Researcher: What surface does this antibody Fv cover on its target, a DUF1905 domain-containing protein from Actinomycetes?

The target is: MEATFDGELIYWRGPSPWHFVRVPDAVADAIHAEAAELTYGWGCIPASVRTGDTTWTTSLFPKDGSYLVPVKFAVLRAEELDLGDMVRLTLRIGPTTR

The starting design is: VH: QVQLVQSGAEVKKPGASVKVSCKASGYTFTKHPIHWVRQAPGQGLEWVGWINPNSGNTFYAQKFRGRVTMTRDTSISTAYMELSRLRSDDTAVYYCARLMRSDDFGPSWLDPWGRGTLVTVSS VL: QAVLTQPPSVSGAPGQRVTISCTGSSSNIGDGYSVHWYQQLPGTAPKLLIYENNKRASGVPDRFSGSKSGTSASLAITGLQAEDEADYYCQSYDLSIEGGVFGGGTQLTVL

Predicted structure:
């Protein structure tokens, strides 16, 4: 599947403190449907993500009935993103995600 | 209490197949993936693959694709791993383990582990 | 071959502190994936020791602790005791293989 959405860049101090964007509920519902067929084997959903001119690979983290998209430090620097920015993400998941 | 009870030790000849069982109790079987991990004598842990007990979907490590089949029977909360065309270097203890899911986080960890099933492949 | 690198062995005397390293890369620990630790006593199955970097499994004494920084993780054991003699494995997730990865294991000897 592929989806484009806007989300706020947050810093979450869980067990692995990191920068994230939360997936909107409508997109999360689509991910739930596809993820049941792909992989829950390790509790992660591999994904390809793009914002602006930068593409990276990551895994989606389940959180509060949705997912968090990890944003690498290199992406923050390349796209000059700051905490609290509204960021447009294009997200792809599936057997051919790389 | 959560338990994974595995079938007993097996002795096989090269070229044969083995099917190991893993019976789960103490939790909802269909809500947690089952992983299979093996350990050759004196060696470390080697991941074989996983099965989603709800859907039956599987994912195998590349080394085992074409030789391993993982199945389950939800009516008796049991997972199975079958390894075919056995070789002497398949001699190992084969563990099943439950993947713990966190609604808040991934990646996840394995807890509990079965006690292991020794499979010996000798001519 | 292990994606996560651990020293093959470490040793310490009773009462001492030892650490076991687990070195990964930017495709696993360096991407923020959590590290878990398993203890395997001689002749037994692995048992969960530390999960989510620094949380102790039920029944694990507080002399066991874990940490993660950069591309590496560490298991620390203080007040070393004879019963701590075991093999220790770290585990994480690696994005490049889209799966879980184990360290090669560390044999701890109590002198």
């Amino acid at each position: 599947m592929e989806a484009t959405f806007d989300g706020e860049l947050i810093y979450w101090r869980g067990p692995s403190p990191w920068h994230f964007v939360r997936v909107p509920d409508a997109v999360a519902d689509a991910i739930h449907a596809e993820a049941a067929e792909l992989t829950y084997g390790w509790g992660c959903i591999p994904a390809s993500v793009r914002t602006g001119d930068t593409t990276w690979t990551t895994s989606l983290f389940p959180k509060d009935g949705s997912y968090l998209v990890p944003v690498k430090f290199a992406v923050l620097r390349a796209e000059e993103l700051d905490l609290g920015d509204m960021v447009r993400l294009t997200l792809r998941i599936g057997p051919t995600t790389r | 209490q959560v338990q994974l009870v595995q079938s007993g030790a097996e002795v096989k000849k090269p070229g044969a197949s083995v099917k190991v069982s893993c019976k789960a109790s103490g939790y909802t079987f269909t809500k947690h993936p089952i992983h299979w991990v093996r350990q050759a004598p004196g060696q470390g842990l080697e991941w074989v693959g996983w099965i989603n007990p709800n859907s039956g979907n599987t994912f195998y490590a590349q080394k085992f694709r074409g030789r391993v089949t993982m199945t389950r029977d939800t009516s008796i909360s049991t997972a199975y791993m079958e390894l075919s065309r056995l070789r002497s270097d398949d001699t190992a203890v084969y563990y099943c383990a439950r993947l713990m899911r966190s609604d808040d986080f991934g990646p996840s960890w394995l807890d509990p582990w079965g006690r292991g099933t020794l499979v010996t492949v000798s001519s | 071959q292990a994606v996560l690198t651990q020293p093959p062995s470490v040793s310490g005397a009773p009462g001492q502190r030892v650490t076991i390293s687990c070195t990964g890369s930017s495709s696993n620990i360096g991407d923020g994936y959590s590290v878990h630790w398993y203890q395997q006593l001689p002749g037994t199955a692995p048992k969960l020791l530390i999960y989510e970097n620094n949380k102790r499994a039920s029944g694990v004494p507080d002399r066991f602790s874990g940490s993660k920084s950069g591309t590496s993780a560490s298991l620390a054991i203080t007040g070393l005791q004879a019963e701590d003699e075991a093999d220790y494995y770290c585990q994480s997730y690696d994005l490049s293989i889209e799966g879980g990865v184990f360290g090669g294991g560390t044999q701890l000897t109590v002198l």

Modeller: It covers strands and loops rich in aromatic side chains, with charged residues and a bit of helix alongside. All structures and outcomes here are computed, not measured. H: and L: mark the antibody's heavy and light chains, target residues have no prefix, and numbering runs sequentially along each chain.

Researcher: The start has no reliable pose, so its contacts are unknown. Evaluate L:G32A in CDR-L1: better binder, worse, or equivalent?

Modeller: A worse binder, by prediction. The pose stays uncertain, so contacts cannot explain why.

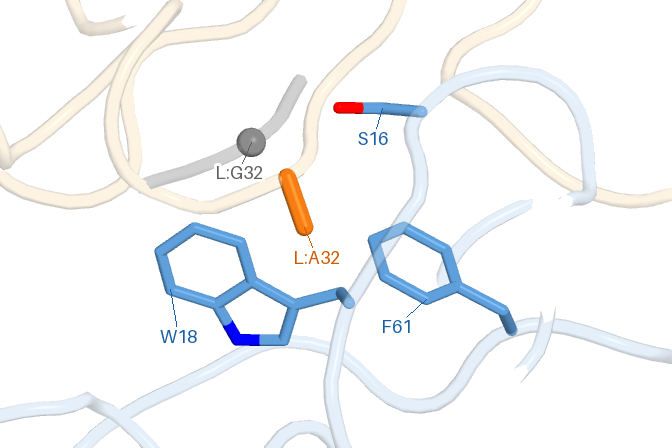
L:G32A is shown near S16, W18 and F61, with the old side chain gray, the new orange and target residues blue. Each close-up shows one of several predicted models, with close polar atoms joined by dashes; the description keeps to bonds found in a majority of the models.

Researcher: Which way does L:D31A, removing the neighboring acid from the start, shift affinity?

Modeller: Downward; predicted affinity drops. Again there is no dependable pose to interpret, and the start remains the working design.

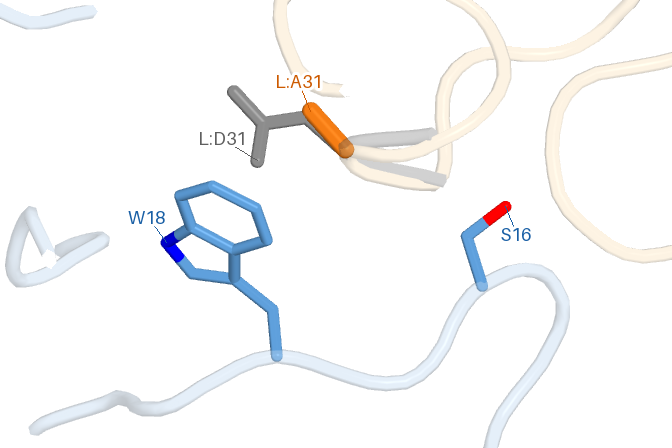
L:D31A is shown near S16 and W18, with the old binder laid onto the new pose.

Researcher: How would H:D104K/H:S108L, reversing a charge and adding bulk in CDR-H3, change the interaction?

Modeller: It likely wouldn't, the predictions say, so neither mutation is kept. H:K104 grazes P62, while H:L108 rests on G43 and forms a backbone-to-backbone hydrogen bond with W42, a bond that does not require leucine.

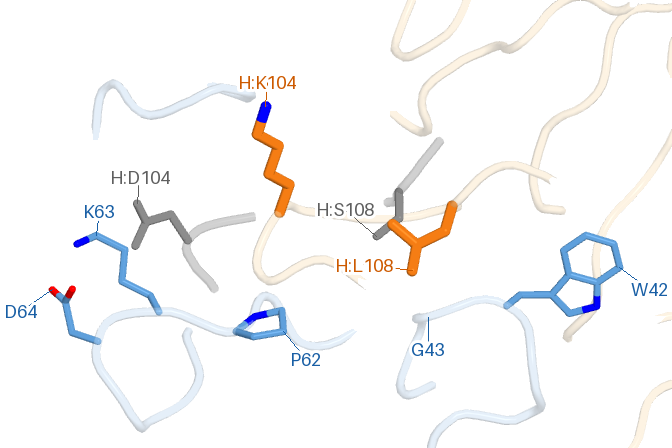
H:D104K/H:S108L is shown with W42, G43, P62, K63 and D64.

Researcher: Still from the start, is H:W50Y/H:N57K/L:L95D, in CDR-H2 and CDR-L3, better, worse or equivalent?

Modeller: A better predicted binder, and it becomes the working design. H:Y50 lies against Y40 and G41, H:K57 forms a salt bridge with the helix residue E37, and L:D95 meets T58 and pairs with K72. Complementary charges plausibly help, though no mutation can be credited alone.

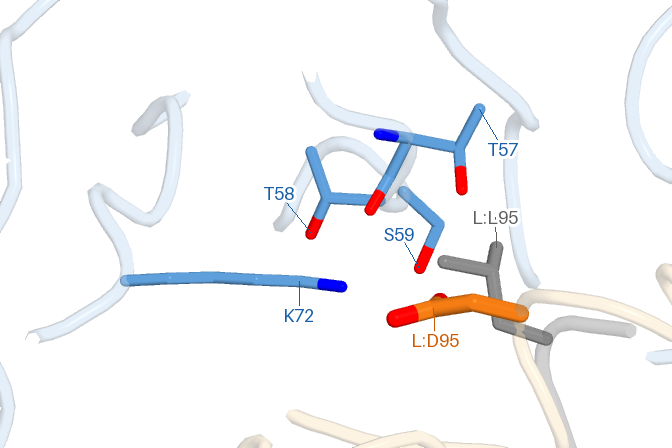
L:L95D is shown with T57, T58, S59 and K72.

Researcher: H:P107 in CDR-H3 brushes W42 and C44. Which way does H:P107G move affinity?

Modeller: Neither way; computed affinity is about unchanged, and proline stays. Glycine holds no steady contact, but H:F59 reaches R98, H:R101 meets G43 and L:Y93 hydrogen-bonds to S59. These gains may offset the loss of proline's rigidity.

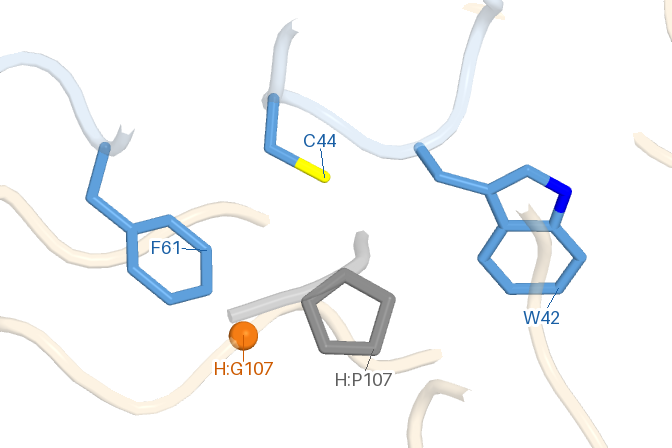
H:P107G is shown with W42, C44 and F61.

Researcher: H:P33 in CDR-H1 rests on G41, L:N53 in CDR-L2 skims P15 and S16, and L:G99 in CDR-L3 grazes W42. How would H:P33E/L:N53Y/L:G99L change the interaction?

Modeller: It is predicted to weaken it greatly, and the set is dropped. No reliable pose remains. The larger side chains may crowd these target loops, but their effects cannot be separated.

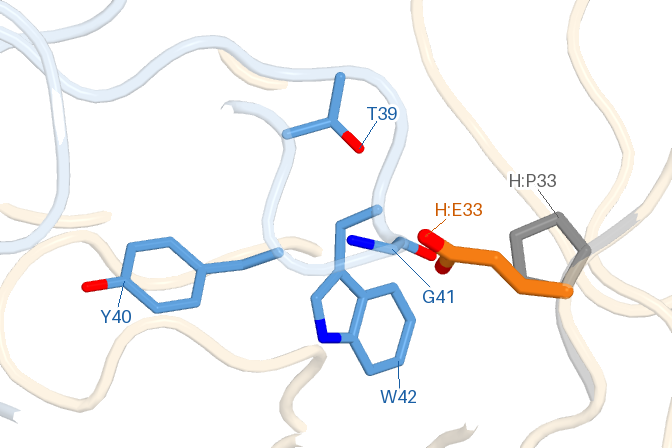
H:P33E is shown near T39, Y40, G41 and W42, with the variant laid onto the earlier pose.

Researcher: The backbone of L:G32 now hydrogen-bonds to S16. L:E98 in CDR-L3 contacts P46 and hydrogen-bonds to T96 and T97. How does L:G32A/L:E98H rate as a binder?

Modeller: Better, by prediction, and both carry forward. L:A32 nestles against W18, F20 and F61, while L:H98 keeps only P46. H:F105 gains W12 and P15, although H:D104 approaches the like-charged D64 and L:Y33 loses a hydrogen bond to S59. A methyl group plausibly suits that aromatic patch. Yet L:G32A alone fares worse in the starting design, so the gain may depend on L:E98H or the earlier mutations.

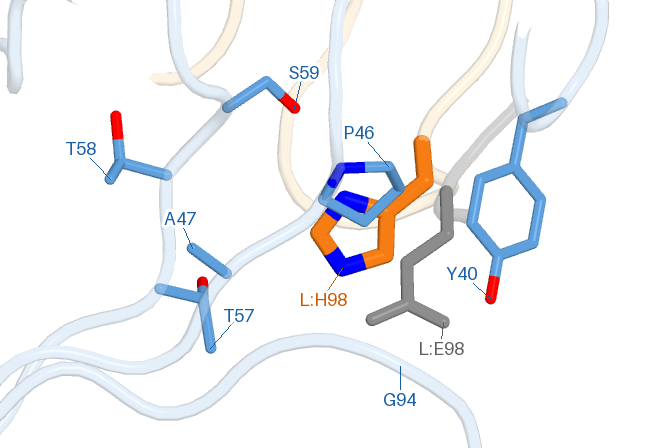
L:E98H is shown with Y40, P46, A47, T57, T58 and S59.

Researcher: H:N52 in CDR-H2 only just reaches E37. Where does H:N52K send affinity?

Modeller: Downward in the prediction, so it is not kept. Lysine hydrogen-bonds to the L38 backbone and lies on T39, and H:Y50 gains T39 and W42. These added contacts do not explain the decline.

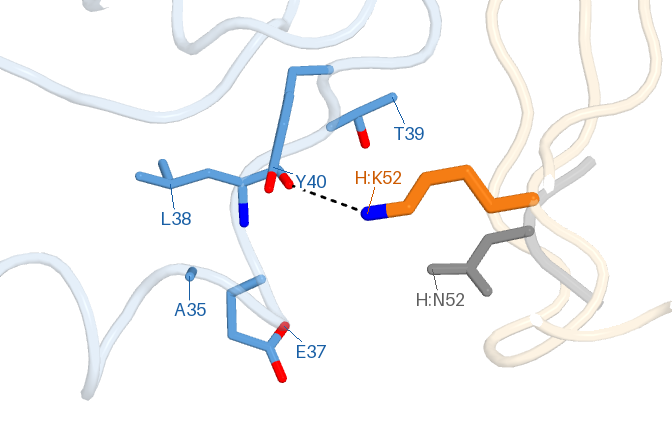
H:N52K is shown with A35, E37, L38, T39 and Y40.

Researcher: How would H:N52G, removing that same side chain beside E37, change the interaction?

Modeller: It is expected to weaken it, so asparagine stays. Glycine has no lasting contact, though L:A32 gains P70 and L:D95 bonds to the S59 backbone. Since both a longer and a smaller residue lose, asparagine may help shape its own loop.

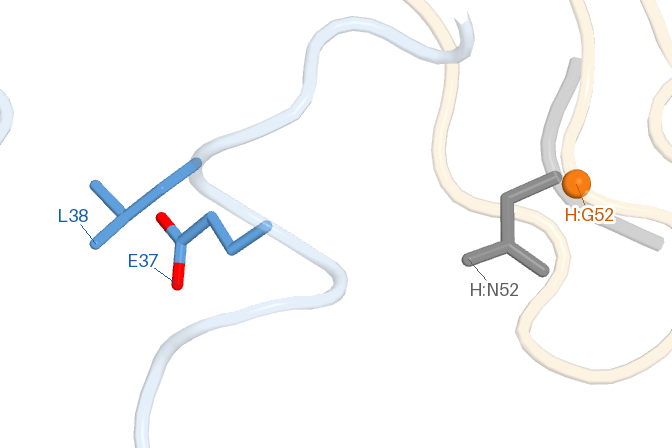
H:N52G is shown with E37 and L38.

Researcher: H:P33 now grazes G41, while nearby H:H35 hydrogen-bonds to the G41 backbone and leans on W42. H:D104 touches K63, close to D64. Evaluate H:P33N/H:H35D/H:D104Y.

Modeller: A far worse predicted binder, with no trustworthy pose, and it is discarded. Aspartate cannot normally donate a hydrogen bond or cover tryptophan as histidine can. That may outweigh any relief of repulsion near D64, though the step isolates nothing.

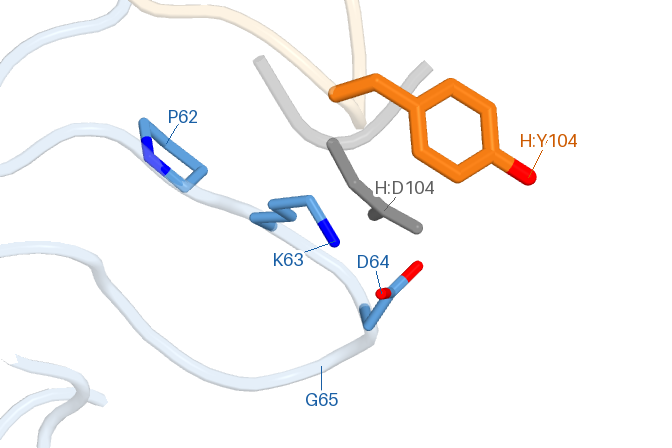
H:D104Y is shown with P62, K63, D64 and G65.

Researcher: H:F105 in CDR-H3 sits against W12, P15 and F61, and its backbone bonds to that of P62. Which way does H:F105G shift affinity?

Modeller: Upward; predicted affinity rises, and this becomes the working design. Glycine only skims G43, C44, F61 and P62, and L:D31 loses a hydrogen bond to W18. However, H:D104 takes over W12 and P15, leaves D64 and forms a salt bridge with K63. Removing the ring probably lets the loop place its acid more favorably.

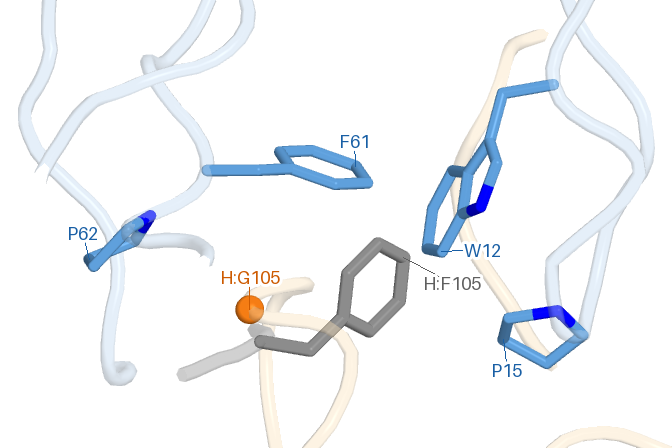
H:F105G is shown with W12, P15, F61 and P62.

Researcher: H:H35 still holds G41 and W42, H:G106 in CDR-H3 brushes W42, G43 and F61, and L:H98 rests on P46. What would H:H35V/H:G106I/L:H98M do to the interaction?

Modeller: It would weaken it sharply, by prediction, and is set aside. The pose becomes uncertain. Valine cannot make histidine's hydrogen bond and isoleucine may crowd the loop, but neither cause is established.

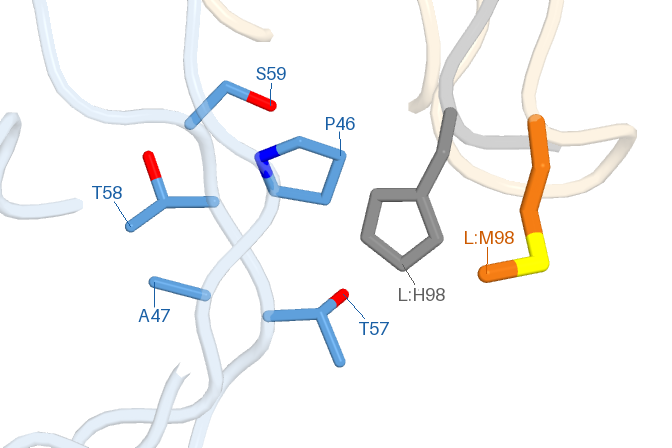
L:H98M is shown near P46, A47 and T57 to S59, with the variant laid onto the earlier pose.

Researcher: L:A32 contacts W18 and F61. Is L:A32I better, worse or equivalent?

Modeller: A far worse binder as modelled, so alanine stays. Isoleucine keeps both contacts and adds P70, but L:D31 leaves W18, L:Y33 trades its T58 hydrogen bond for one to S59, and H:K57 loses its E37 salt bridge. The branched side chain seems too large, displacing other parts of the interface.

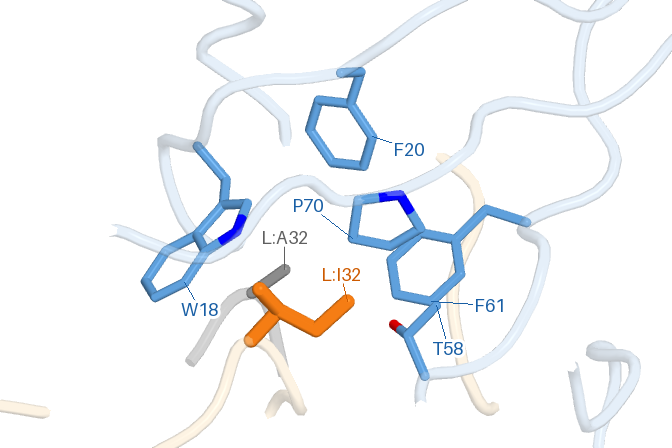
L:A32I is shown with W18, F20, T58, F61 and P70.

Researcher: H:K57 pairs with E37, H:D104 pairs with K63 while touching W12 and P15, and L:H98 meets P46. Predict the direction of affinity for H:K57D/H:D104R/L:H98M.

Modeller: Steeply downward is the prediction, and the working design stands. No dependable pose emerges. Both reversals would put like charges where salt bridges were, a plausible cause, although methionine may contribute.

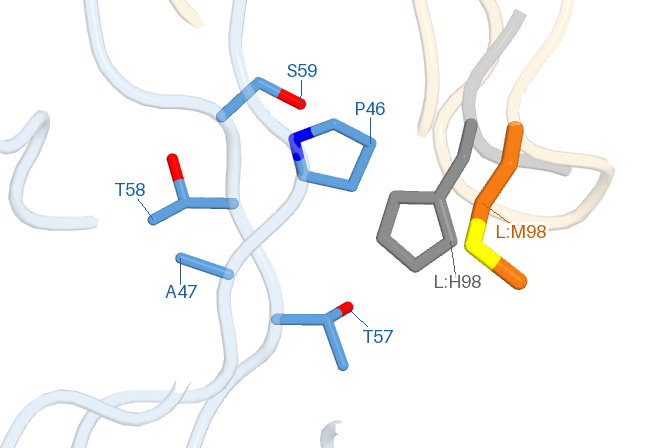
L:H98M is shown beside P46, A47 and T57 to S59, with this variant overlaid on the earlier pose.

Researcher: H:R101 in CDR-H3 lightly touches Y40, and L:H98 lies on P46. How would H:R101K/L:H98S change the interaction?

Modeller: It is predicted to strengthen it, and both are kept. H:K101 has no steady contact, L:S98 retains P46, and H:K57 loses its salt bridge with E37. The contacts do not account for the gain.

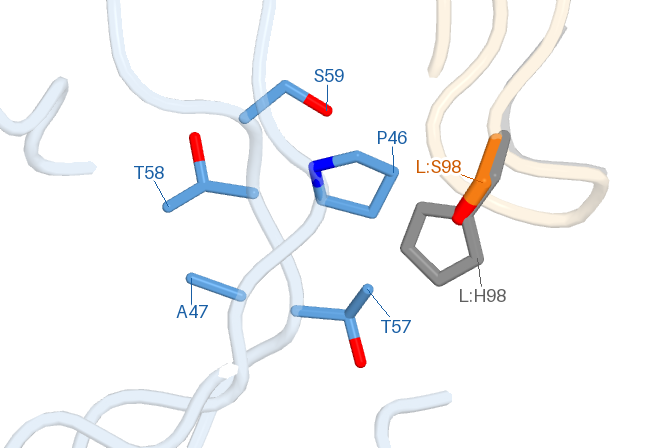
L:H98S is shown with P46, A47, T57, T58 and S59.

Researcher: Which design comes out best overall?

Modeller: That one, predicted to bind far better than the start and with a confidently modelled interface. It carries H:W50Y/H:N57K/H:R101K/H:F105G/L:G32A/L:L95D/L:E98S.

Its sequence is: VH: QVQLVQSGAEVKKPGASVKVSCKASGYTFTKHPIHWVRQAPGQGLEWVGYINPNSGKTFYAQKFRGRVTMTRDTSISTAYMELSRLRSDDTAVYYCARLMKSDDGGPSWLDPWGRGTLVTVSS VL: QAVLTQPPSVSGAPGQRVTISCTGSSSNIGDAYSVHWYQQLPGTAPKLLIYENNKRASGVPDRFSGSKSGTSASLAITGLQAEDEADYYCQSYDDSISGGVFGGGTQLTVL

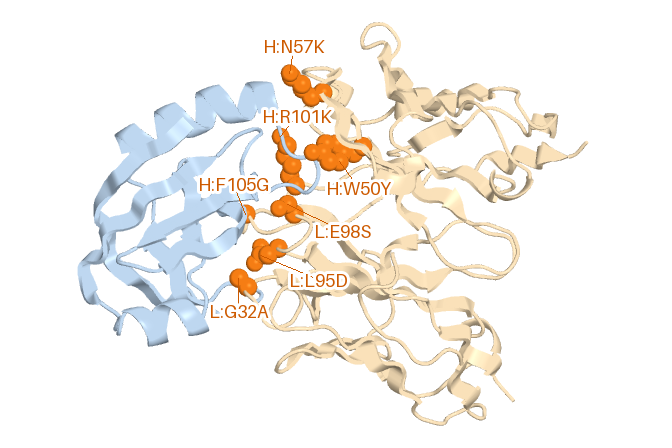
The final complex shows the target in pale blue, the binder in pale orange and side chains that differ from the start as orange spheres.

Researcher: What does this target want from a binder?

Modeller: The predictions favor surrounding W42 with rings and nonpolar side chains from H:H35, H:W47, H:L99 and L:Y93. H:P33 and H:Y50 cover G41, while H:H35 and H:S108 hydrogen-bond to that loop's backbone. They also favor acids facing the lysines: H:D104 at K63, and L:D31 and L:D95 at K72.

W18 and F61 suit a small alanine at L:32, with L:Y33 and H:P107 also covering F61. The polar L:S34, L:N53 and L:K68 hydrogen-bond to S16. Glycine is favored over phenylalanine at H:105, asparagine is worth keeping at H:52, and serine suffices at L:98.

The predictions argue against bulk at L:32 and, less directly because those mutations come in groups, against replacing H:P33 or H:H35 or reversing paired charges. Extra contacts alone do not promise higher predicted affinity.